This site on the CRISPR-associated endoribonuclease Cas6 from Ligilactobacillus agilis poses a mixed chemical problem. Hydrophobic side chains lie among acidic and small polar ones, so a binder has to cover the greasy surface without stranding polar groups away from water.

Target sequence: MLFKFKLVLQPTQIDKANVHQASLYHGWLMQQIPKELSRQMHQEQHPLFSQYLVKAKASIEWHIHTWNNQLGLELKKIFAINNSIYLEHLQLELKIEECQITTQEEADLISHYAFSQDTKKYLTIEFLTPTSFKSQGRYLNYPTPRFIIQSALNRVDQNIDAVAFFDKETFAELLASCYINRYNLHSTYFSLEGTKINGFIGKVELACNGPKQLQSFLKLLFKLTEYTGLGAKTALGMGAIKVSDNYFYRKESLT

Starting 87-residue minibinder: SPPPYTVFQFIFSLNDKELDELAKFALKYMSYIDKGDYDKGRDVAADAFDYFSDKLKPLNKYLKNEEDRLSHMATTLRAMDAHIRNQ

A model of the two together, with the target as the first chain:
């Protein structure tokens, strides 16, 4: 089961809240989840979720995505019983006005793309938050087809255990078949605990000239990457993506 | 585990009659899984793999052992069941 949580938060002081503060939300979350699960993520240095923040005029949206069934069920409990979030380092209270939960069975997602008769060669990827690829000790502020595809395959393979996504022959076929057709990108940075990380934000249209099954597989891959995030620091507010697709979700609200 | 791209390669190779047969296997498979009879579910997956053996032959380099073959087919049959439910 794959989970997306969207919380609409009302801070007591909106001017104290910004999208670079996801590490403080991470800290609060680690205090709320069962210690066994928190210790597992720390000991393995492997997050079971991705997250990011979006700032509106008077509210903050907190997005949490997980592929871990245990964590998804615990988050449901946490947000059912808590009316607010308190960030100690900012002395800031945020009231939880809404909690929207979207669930997705992996089989339903695989089915949607595996039986698609209308597969197109184009896929639009929107980078919702600053995204970066760490290479040779540097944070790159531009994407290439290689970095996009390699990051997606590795992150899905490492996190979504139901199937082995990384395969050298599949990766080589994707690299040979895919290119960036259009882009509207801006260089930017993400501030993480006083350190600025180079990144990019905007949209990329990826084209795949491979057979229909490869085009459909590519779409499944990036739909799963909406859960894992792409590139660096995905559990700390970076690398959130959205894919242009007509796929149907299940939704529920706790508010 | 076999790469999930093999499931796409297999499904996209099937004609309408072969998809109808896959649907029959998927319904039978899920009837046992829903009852918690995983041993009979595995037997159905093995039968489906044997039925489609000619279509699966190009994928044998990814499906080297019984566990990989059954895992591939179980993923395929669950995806087909989801497809039937969403028609």
């Amino acid at each position: 089961m794959l989970f997306k949580f969207k919380l609409v938060l009302q801070p007591t002081q909106i001017d104290k809240a910004n999208v670079h503060q996801a590490s403080l939300y991470h800290g609060w979350l680690m205090q709320q989840i069962p210690k066994e699960l928190s210790r597992q993520m720390h000991q393995e240095q492997h997050p079971l979720f991705s997250q990011y923040l979006v700032k509106a005029k008077a509210s903050i949206e907190w997005h949490i995505h997980t592929w871990n069934n245990q964590l998804g069920l615990e988050l449901k409990k946490i947000f059912a019983i808590n009316n607010s979030i308190y960030l100690e380092h900012l002395q800031l209270e945020l009231k939880i006005e809404e909690c929207q939960i979207t669930t997705q069975e992996e089989a339903d997602l695989i089915s949607h793309y595996a039986f698609s008769q209308d597969t197109k060669k184009y896929l639009t990827i929107e980078f919702l938050t600053p995204t970066s690829f760490k290479s040779q000790g540097r944070y790159l502020n531009y994407p290439t087809p290689r970095f996009i595809i390699q990051s997606a395959l590795n992150r899905v393979d490492q996190n979504i255990d139901a199937v082995a996504f990384f395969d050298k022959e599949t990766f080589a076929e994707l690299l040979a078949s895919c290119y960036i057709n259009r882009y509207n990108l801006h260089s930017t940075y993400f501030s993480l605990e006083g350190t600025k990380i180079n990144g990019f934000i905007g949209k990329v249209e990826l084209a795949c000239n491979g057979p229909k099954q490869l085009q459909s597989f590519l779409k499944l891959l990036f739909k799963l990457t909406e859960y894992t995030g792409l590139g660096a620091k995905t559990a700390l507010g970076m690398g959130a993506i959205k894919v242009s697709d007509n796929y149907f979700y299940r939704k529920e609200s706790l508010t | 585990s076999p790469p999930p791209y093999t499931v796409f390669q297999f499904i996209f190779s099937l004609n309408d009659k072969e998809l109808d047969e896959l649907a029959k296997f998927a319904l039978k498979y899920m009837s046992y899984i829903d009852k918690g009879d995983y041993d009979k579910g595995r037997d159905v997956a093995a039968d489906a793999f044997d039925y489609f053996s000619d279509k699966l032959k190009p994928l044998n380099k990814y499906l080297k052992n019984e566990e990989d073959r059954l895992s591939h087919m179980a993923t395929t049959l669950r995806a087909m069941d989801a497809h039937i439910r969403n028609q």

All structures and outcomes here come from computation, not from measurement. Residues mentioned with numbers above 100 are the target's, and the rest are the binder's. Each candidate is made from the best design so far, called the reference, and compared with it.

### Candidate 1

With Tyr5→Met, Lys61→Glu, Tyr62→Phe and Ala82→Gln, predicted affinity falls. Target Glu169 loses both its salt bridge to Lys61 and its hydrogen bond to Tyr62, a plausible cause. Met5 keeps the tyrosine's neighbours. Gln82 gains a hydrogen bond to target Asp108, but Arg85 loses its salt bridge there.

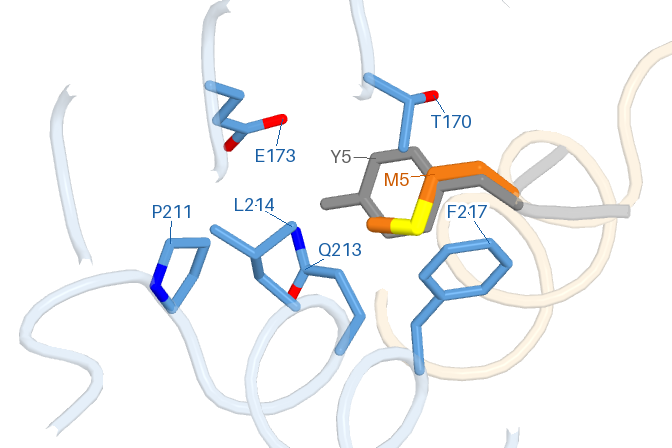
Tyr5→Met near target Thr170, Leu214 and Phe217, with the old side chain gray, the new one orange and target residues blue. Each close-up shows one of several predicted models, with close polar atoms joined by dashes; only those that persist from model to model count as bonds in the text.

### Candidate 2

Modelled binding with Tyr5→Met, Leu19→Ser, Ala79→Ser and Met80→Leu goes down sharply. The binder shifts, Met5 misses target Thr170, and position 79 loses its backbone hydrogen bond to Ser111. Leu80 still meets target Phe115, but two new serines may suit that ring's surroundings poorly.

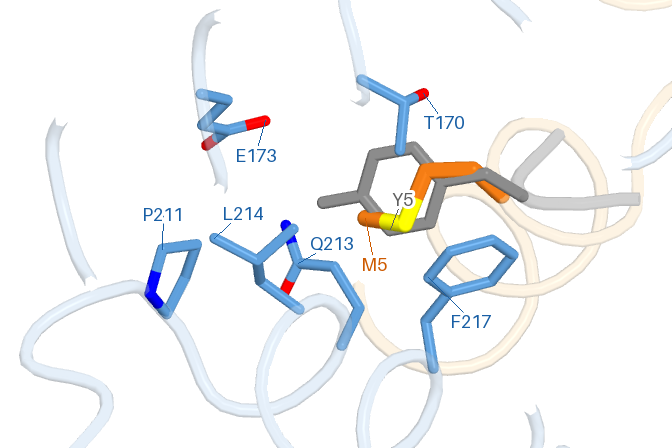
Tyr5→Met with target Thr170, Gln213, Leu214 and Phe217.

### Candidate 3

For Pro3→Val, Tyr5→Trp, Phe12→Tyr and Tyr62→Phe, the binding prediction is parity with the reference. Trp5 hydrogen-bonds to target Thr170, and Tyr12 to Ser216 and the backbone of Tyr113 and Ser116. Losing the Tyr62 bond to Glu169 and the Pro3 contact with Asp167 may offset this. The starting design stays.

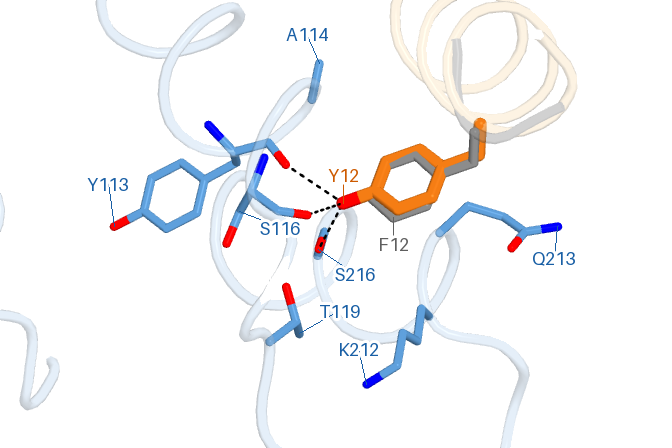
Phe12→Tyr beside target Tyr113, Ser116 and Ser216.

### Candidate 4

Arg78→Lys and Ala79→Leu bring a gain in predicted affinity. Leu79, in the fourth helix, keeps the backbone hydrogen bond to target Ser111 and now reaches Ile110, while position 78 gives up only a glancing contact. Added hydrophobic packing is the likelier explanation, though neither change is tested alone. Leu22 also meets target Phe115, and Asn86 hydrogen-bonds to Asp108. Both changes enter the reference.

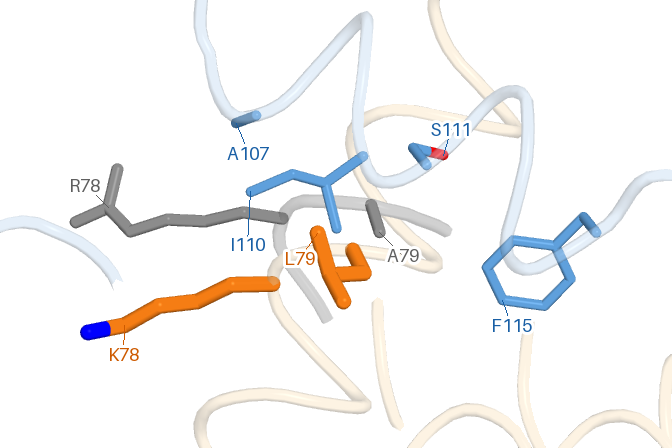
Ala79→Leu and Arg78→Lys with target Ala107, Ile110, Ser111 and Phe115.

### Candidate 5

With Pro3→Gln and Phe8→Ser, expected binding drops steeply. Phe8, in the first helix, lies against target Tyr113, Ala114, Ser216, Phe217 and Leu220. Of these, serine keeps only Ala114. Both new residues hydrogen-bond to the target backbone, apparently too little to replace the ring's packing.

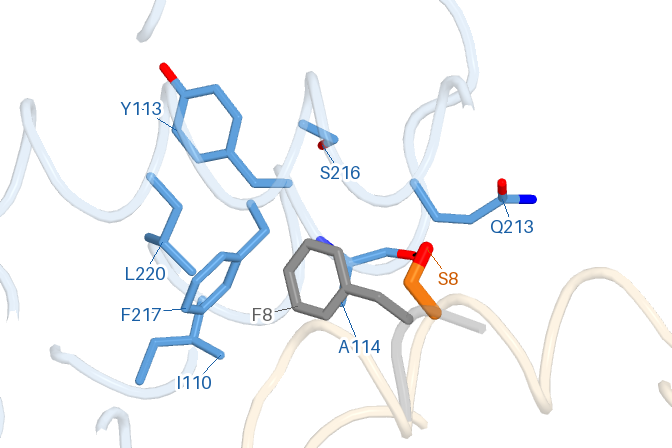
Phe8→Ser among target Tyr113, Ala114, Phe217 and Leu220.

### Candidate 6

The computed result for Phe12→Asn and Leu79→Phe is a large loss of binding against the reference. Phe12 spans a patch including target Ala114, Lys212 and Ser216, whereas the short Asn12 contacts only Gln213. Phe79 keeps leucine's contacts and adds Ala107, so suspicion falls more on position 12 and on Lys61, which loses its salt bridge.

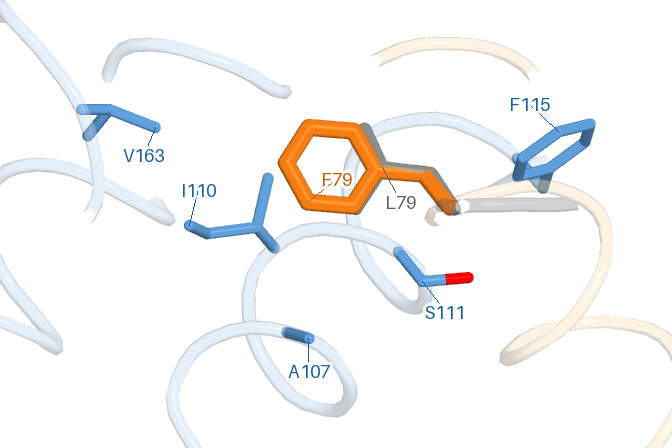
Leu79→Phe near target Ala107, Ile110 and Ser111.

### Candidate 7

Phe8→Met with Met80→Glu gives a large loss in predicted affinity. Met8 keeps most of the ring's partners but misses target Leu220. Glu80 still lies against Phe115, where shielding a carboxylate from water is probably costly.

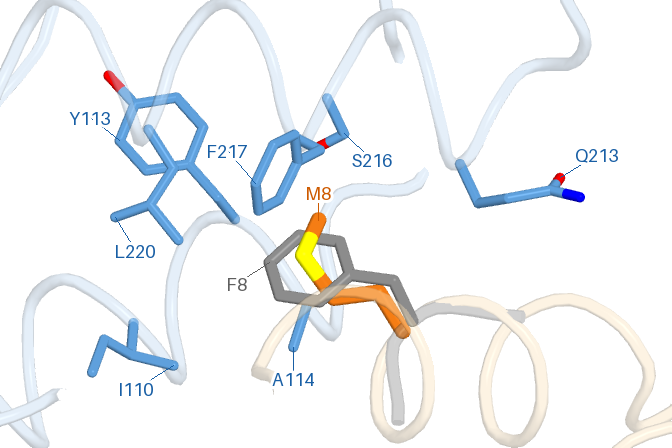
Phe8→Met among target Tyr113, Phe217 and Leu220.

### Candidate 8

Modelled binding with Pro4→Gln and Leu22→Asn stays put. Pro4 only grazes the target, while Gln4 rests on Val163, Phe165 and Phe217 and forms a backbone-to-backbone hydrogen bond with Ala164. Asn22 loses leucine's contact with target Phe115. The effects may cancel, and neither change is kept.

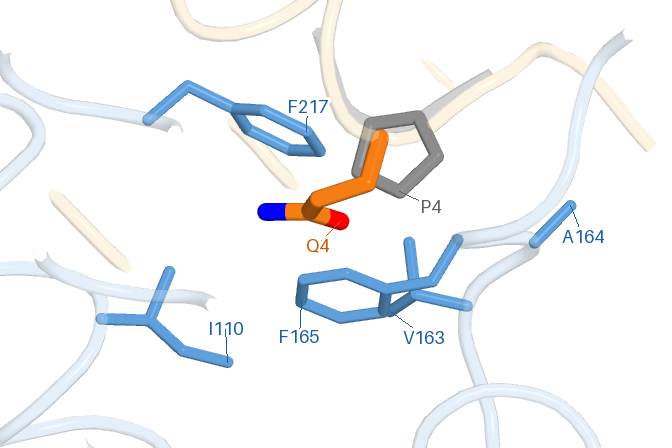
Pro4→Gln beside target Val163, Ala164, Phe165 and Phe217.

### Candidate 9

For Phe12→Tyr and Leu79→Glu, the prediction is much weaker binding than the reference. Tyr12 makes the same hydrogen bonds as in candidate 3, which held level. That points toward Glu79, which sets a charge against hydrophobic target Ile110. The Lys61 salt bridge also disappears.

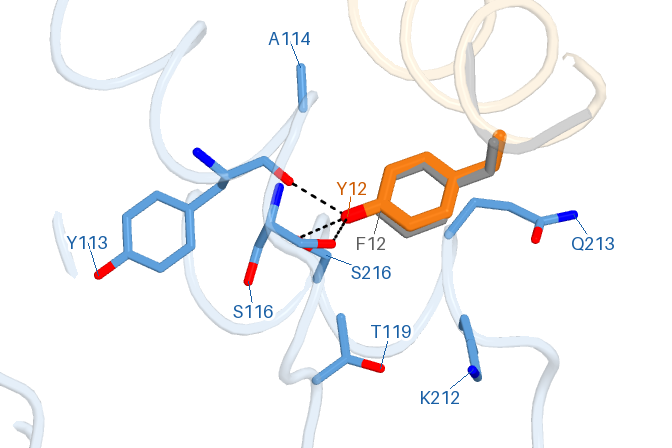
Phe12→Tyr with target Tyr113, Ser116, Thr119 and Ser216.

### Candidate 10

Phe12→His plus His83→Tyr lowers predicted affinity. His12 retains only target Lys212 and Gln213, with no hydrogen bond in return. Tyr83 still touches Phe115, but positions 79 and 83 both lose their backbone hydrogen bonds to target Ser111. Either region could be responsible.

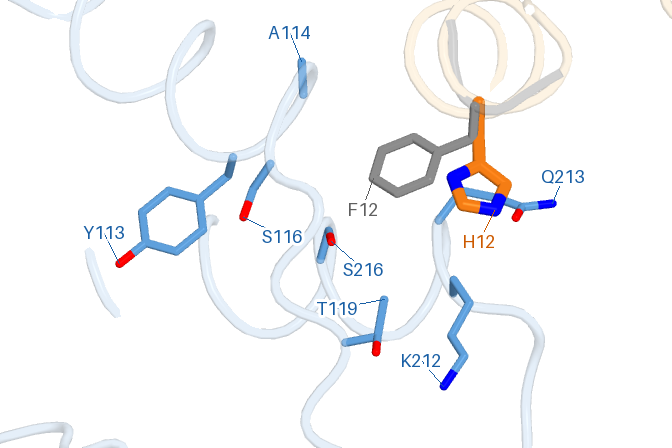
Phe12→His near target Ala114, Lys212 and Gln213.

### Candidate 11

With Ile11→Val and Leu22→Ala, computed binding goes down. Val11 no longer reaches target Ala114, and Ala22 leaves Phe115. The backbone bonds to Ser111 vanish too, suggesting that trimming these side chains loosens the neighbouring fit.

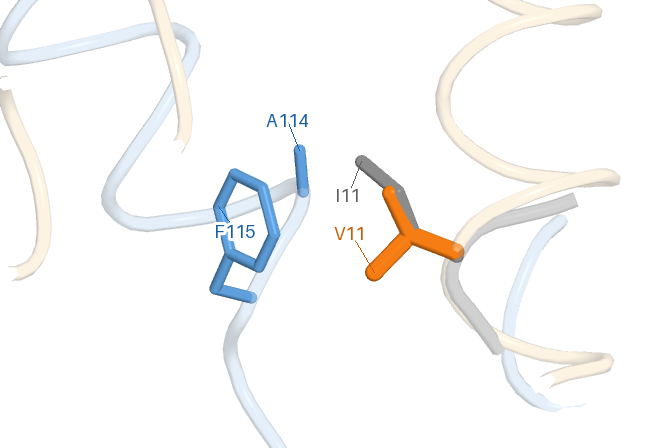
Ile11→Val beside target Ala114 and Phe115.

### Candidate 12

Phe8→Lys and His83→Arg leave predicted binding far below the reference. No reliable bound arrangement emerges, so the new contacts are unknown. A charge where Phe8 meets target Phe217 and Leu220 is a reasonable suspect.

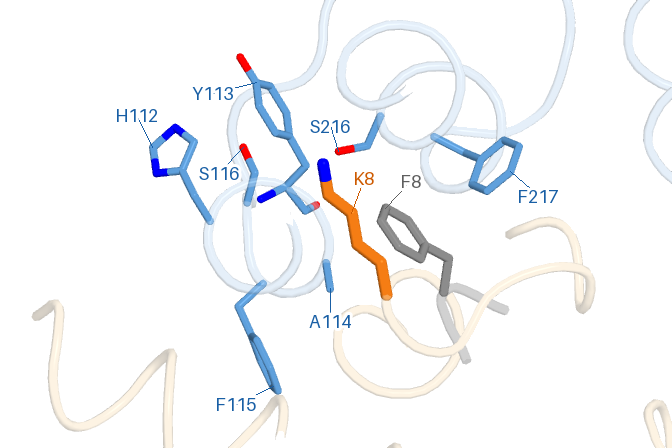
Phe8→Lys, overlaid on the reference's pose, with target Tyr113, Ala114 and Phe217.

### Candidate 13

Tyr5→His with Asn86→Leu means a loss in predicted affinity. His5 hydrogen-bonds to target Thr170 but gives up tyrosine's packing against Gln213, Leu214 and Phe217. Leu86 touches Asp108 but cannot supply asparagine's hydrogen bond. Both losses may matter.

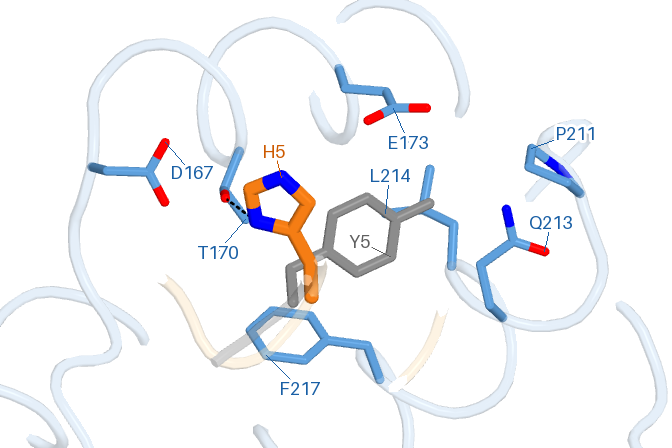
Tyr5→His near target Thr170, Gln213, Leu214 and Phe217.

### Candidate 14

Expected binding with Pro4→Leu, Phe12→His, Ala46→Ser and Tyr62→His goes up. Leu4 settles against target Ile110, Val163, Phe165 and Phe217, and its backbone bonds to that of Ala164, perhaps using the amide hydrogen that proline lacks.

Unlike in candidate 10, His12 hydrogen-bonds to the backbone of target Ala114 and Ser116. His62 makes a hydrogen bond to Glu169, which the reference's tyrosine only touches, and Ser46 has no stable target contact. Credit cannot be divided, and all four changes enter the reference.

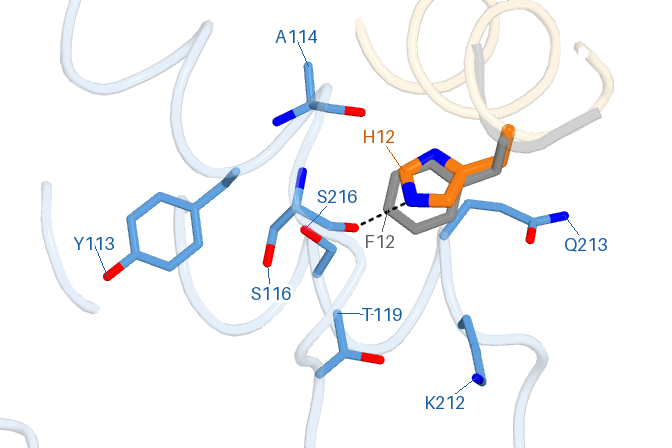
Phe12→His with target Ala114, Ser116 and Gln213.

### Candidate 15

For Pro3→Ile and Tyr5→Phe, computed binding is level with the reference. Ile3 still contacts target Asp167, and Phe5 keeps the ring's packing without the hydrogen bond to Glu173. The hydroxyl may be dispensable, though new contacts from Ser1 and Pro2 could be compensating. Neither change is kept.

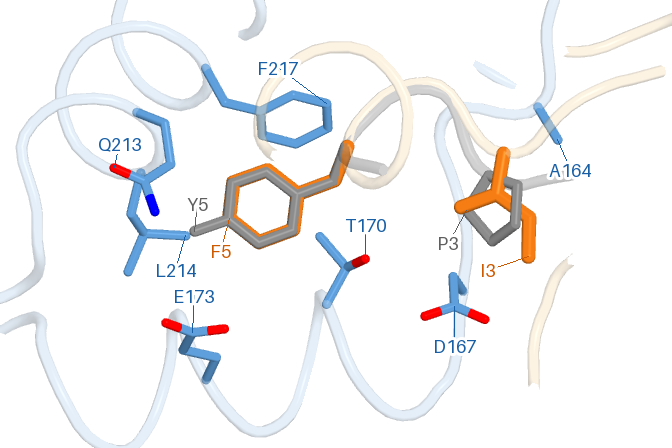
Tyr5→Phe and Pro3→Ile with target Asp167, Glu173 and Phe217.

### Candidate 16

Gln9→Pro and Met80→Val produce a large drop in predicted affinity. Pro9 touches target Gln213 and Val80 still meets Phe115, so their own contacts explain little. Proline may distort the first helix, which would fit Tyr5 losing target Glu173. Leu22 also loses Phe115.

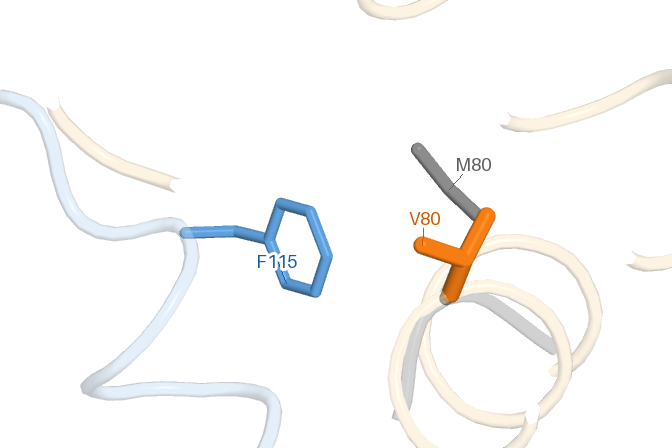
Met80→Val beside target Phe115.

### What the predictions favor

Candidate 14 is the best overall and is predicted to bind far better than the start. It carries Pro4→Leu, Phe12→His, Ala46→Ser, Tyr62→His, Arg78→Lys and Ala79→Leu.

Final sequence: SPPLYTVFQFIHSLNDKELDELAKFALKYMSYIDKGDYDKGRDVASDAFDYFSDKLKPLNKHLKNEEDRLSHMATTLKLMDAHIRNQ

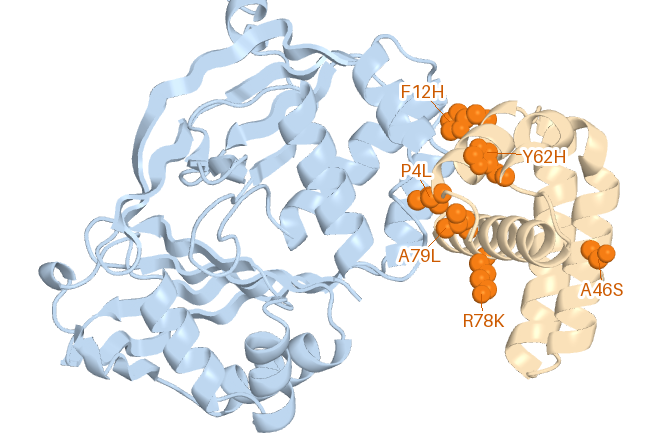
The final complex, with the target pale blue, the binder pale orange and side chains that differ from the start as orange spheres.

Because changes always come in groups, preferences at single positions are inferences. The predictions favor a hydrophobic face on the first helix: Leu4, a sizeable aromatic at 5 and Phe8, all around target Phe217. They also favor Ile11, Leu19, Leu22 and Met80 around target Phe115, and Leu79 against Ile110. Position 12 depends on context and seems to want a ring that either packs broadly or hydrogen-bonds to the target backbone.

Around that packing, the favored design pairs Lys61 and His62 with target Glu169, and Arg85 and Asn86 with Asp108, while positions 79 and 83 keep backbone bonds to Ser111. The predictions argue against replacing Phe8 or Met80, putting acids at 61, 79 or 80, trimming the side chains around target Phe115, and placing proline in the middle of the first helix.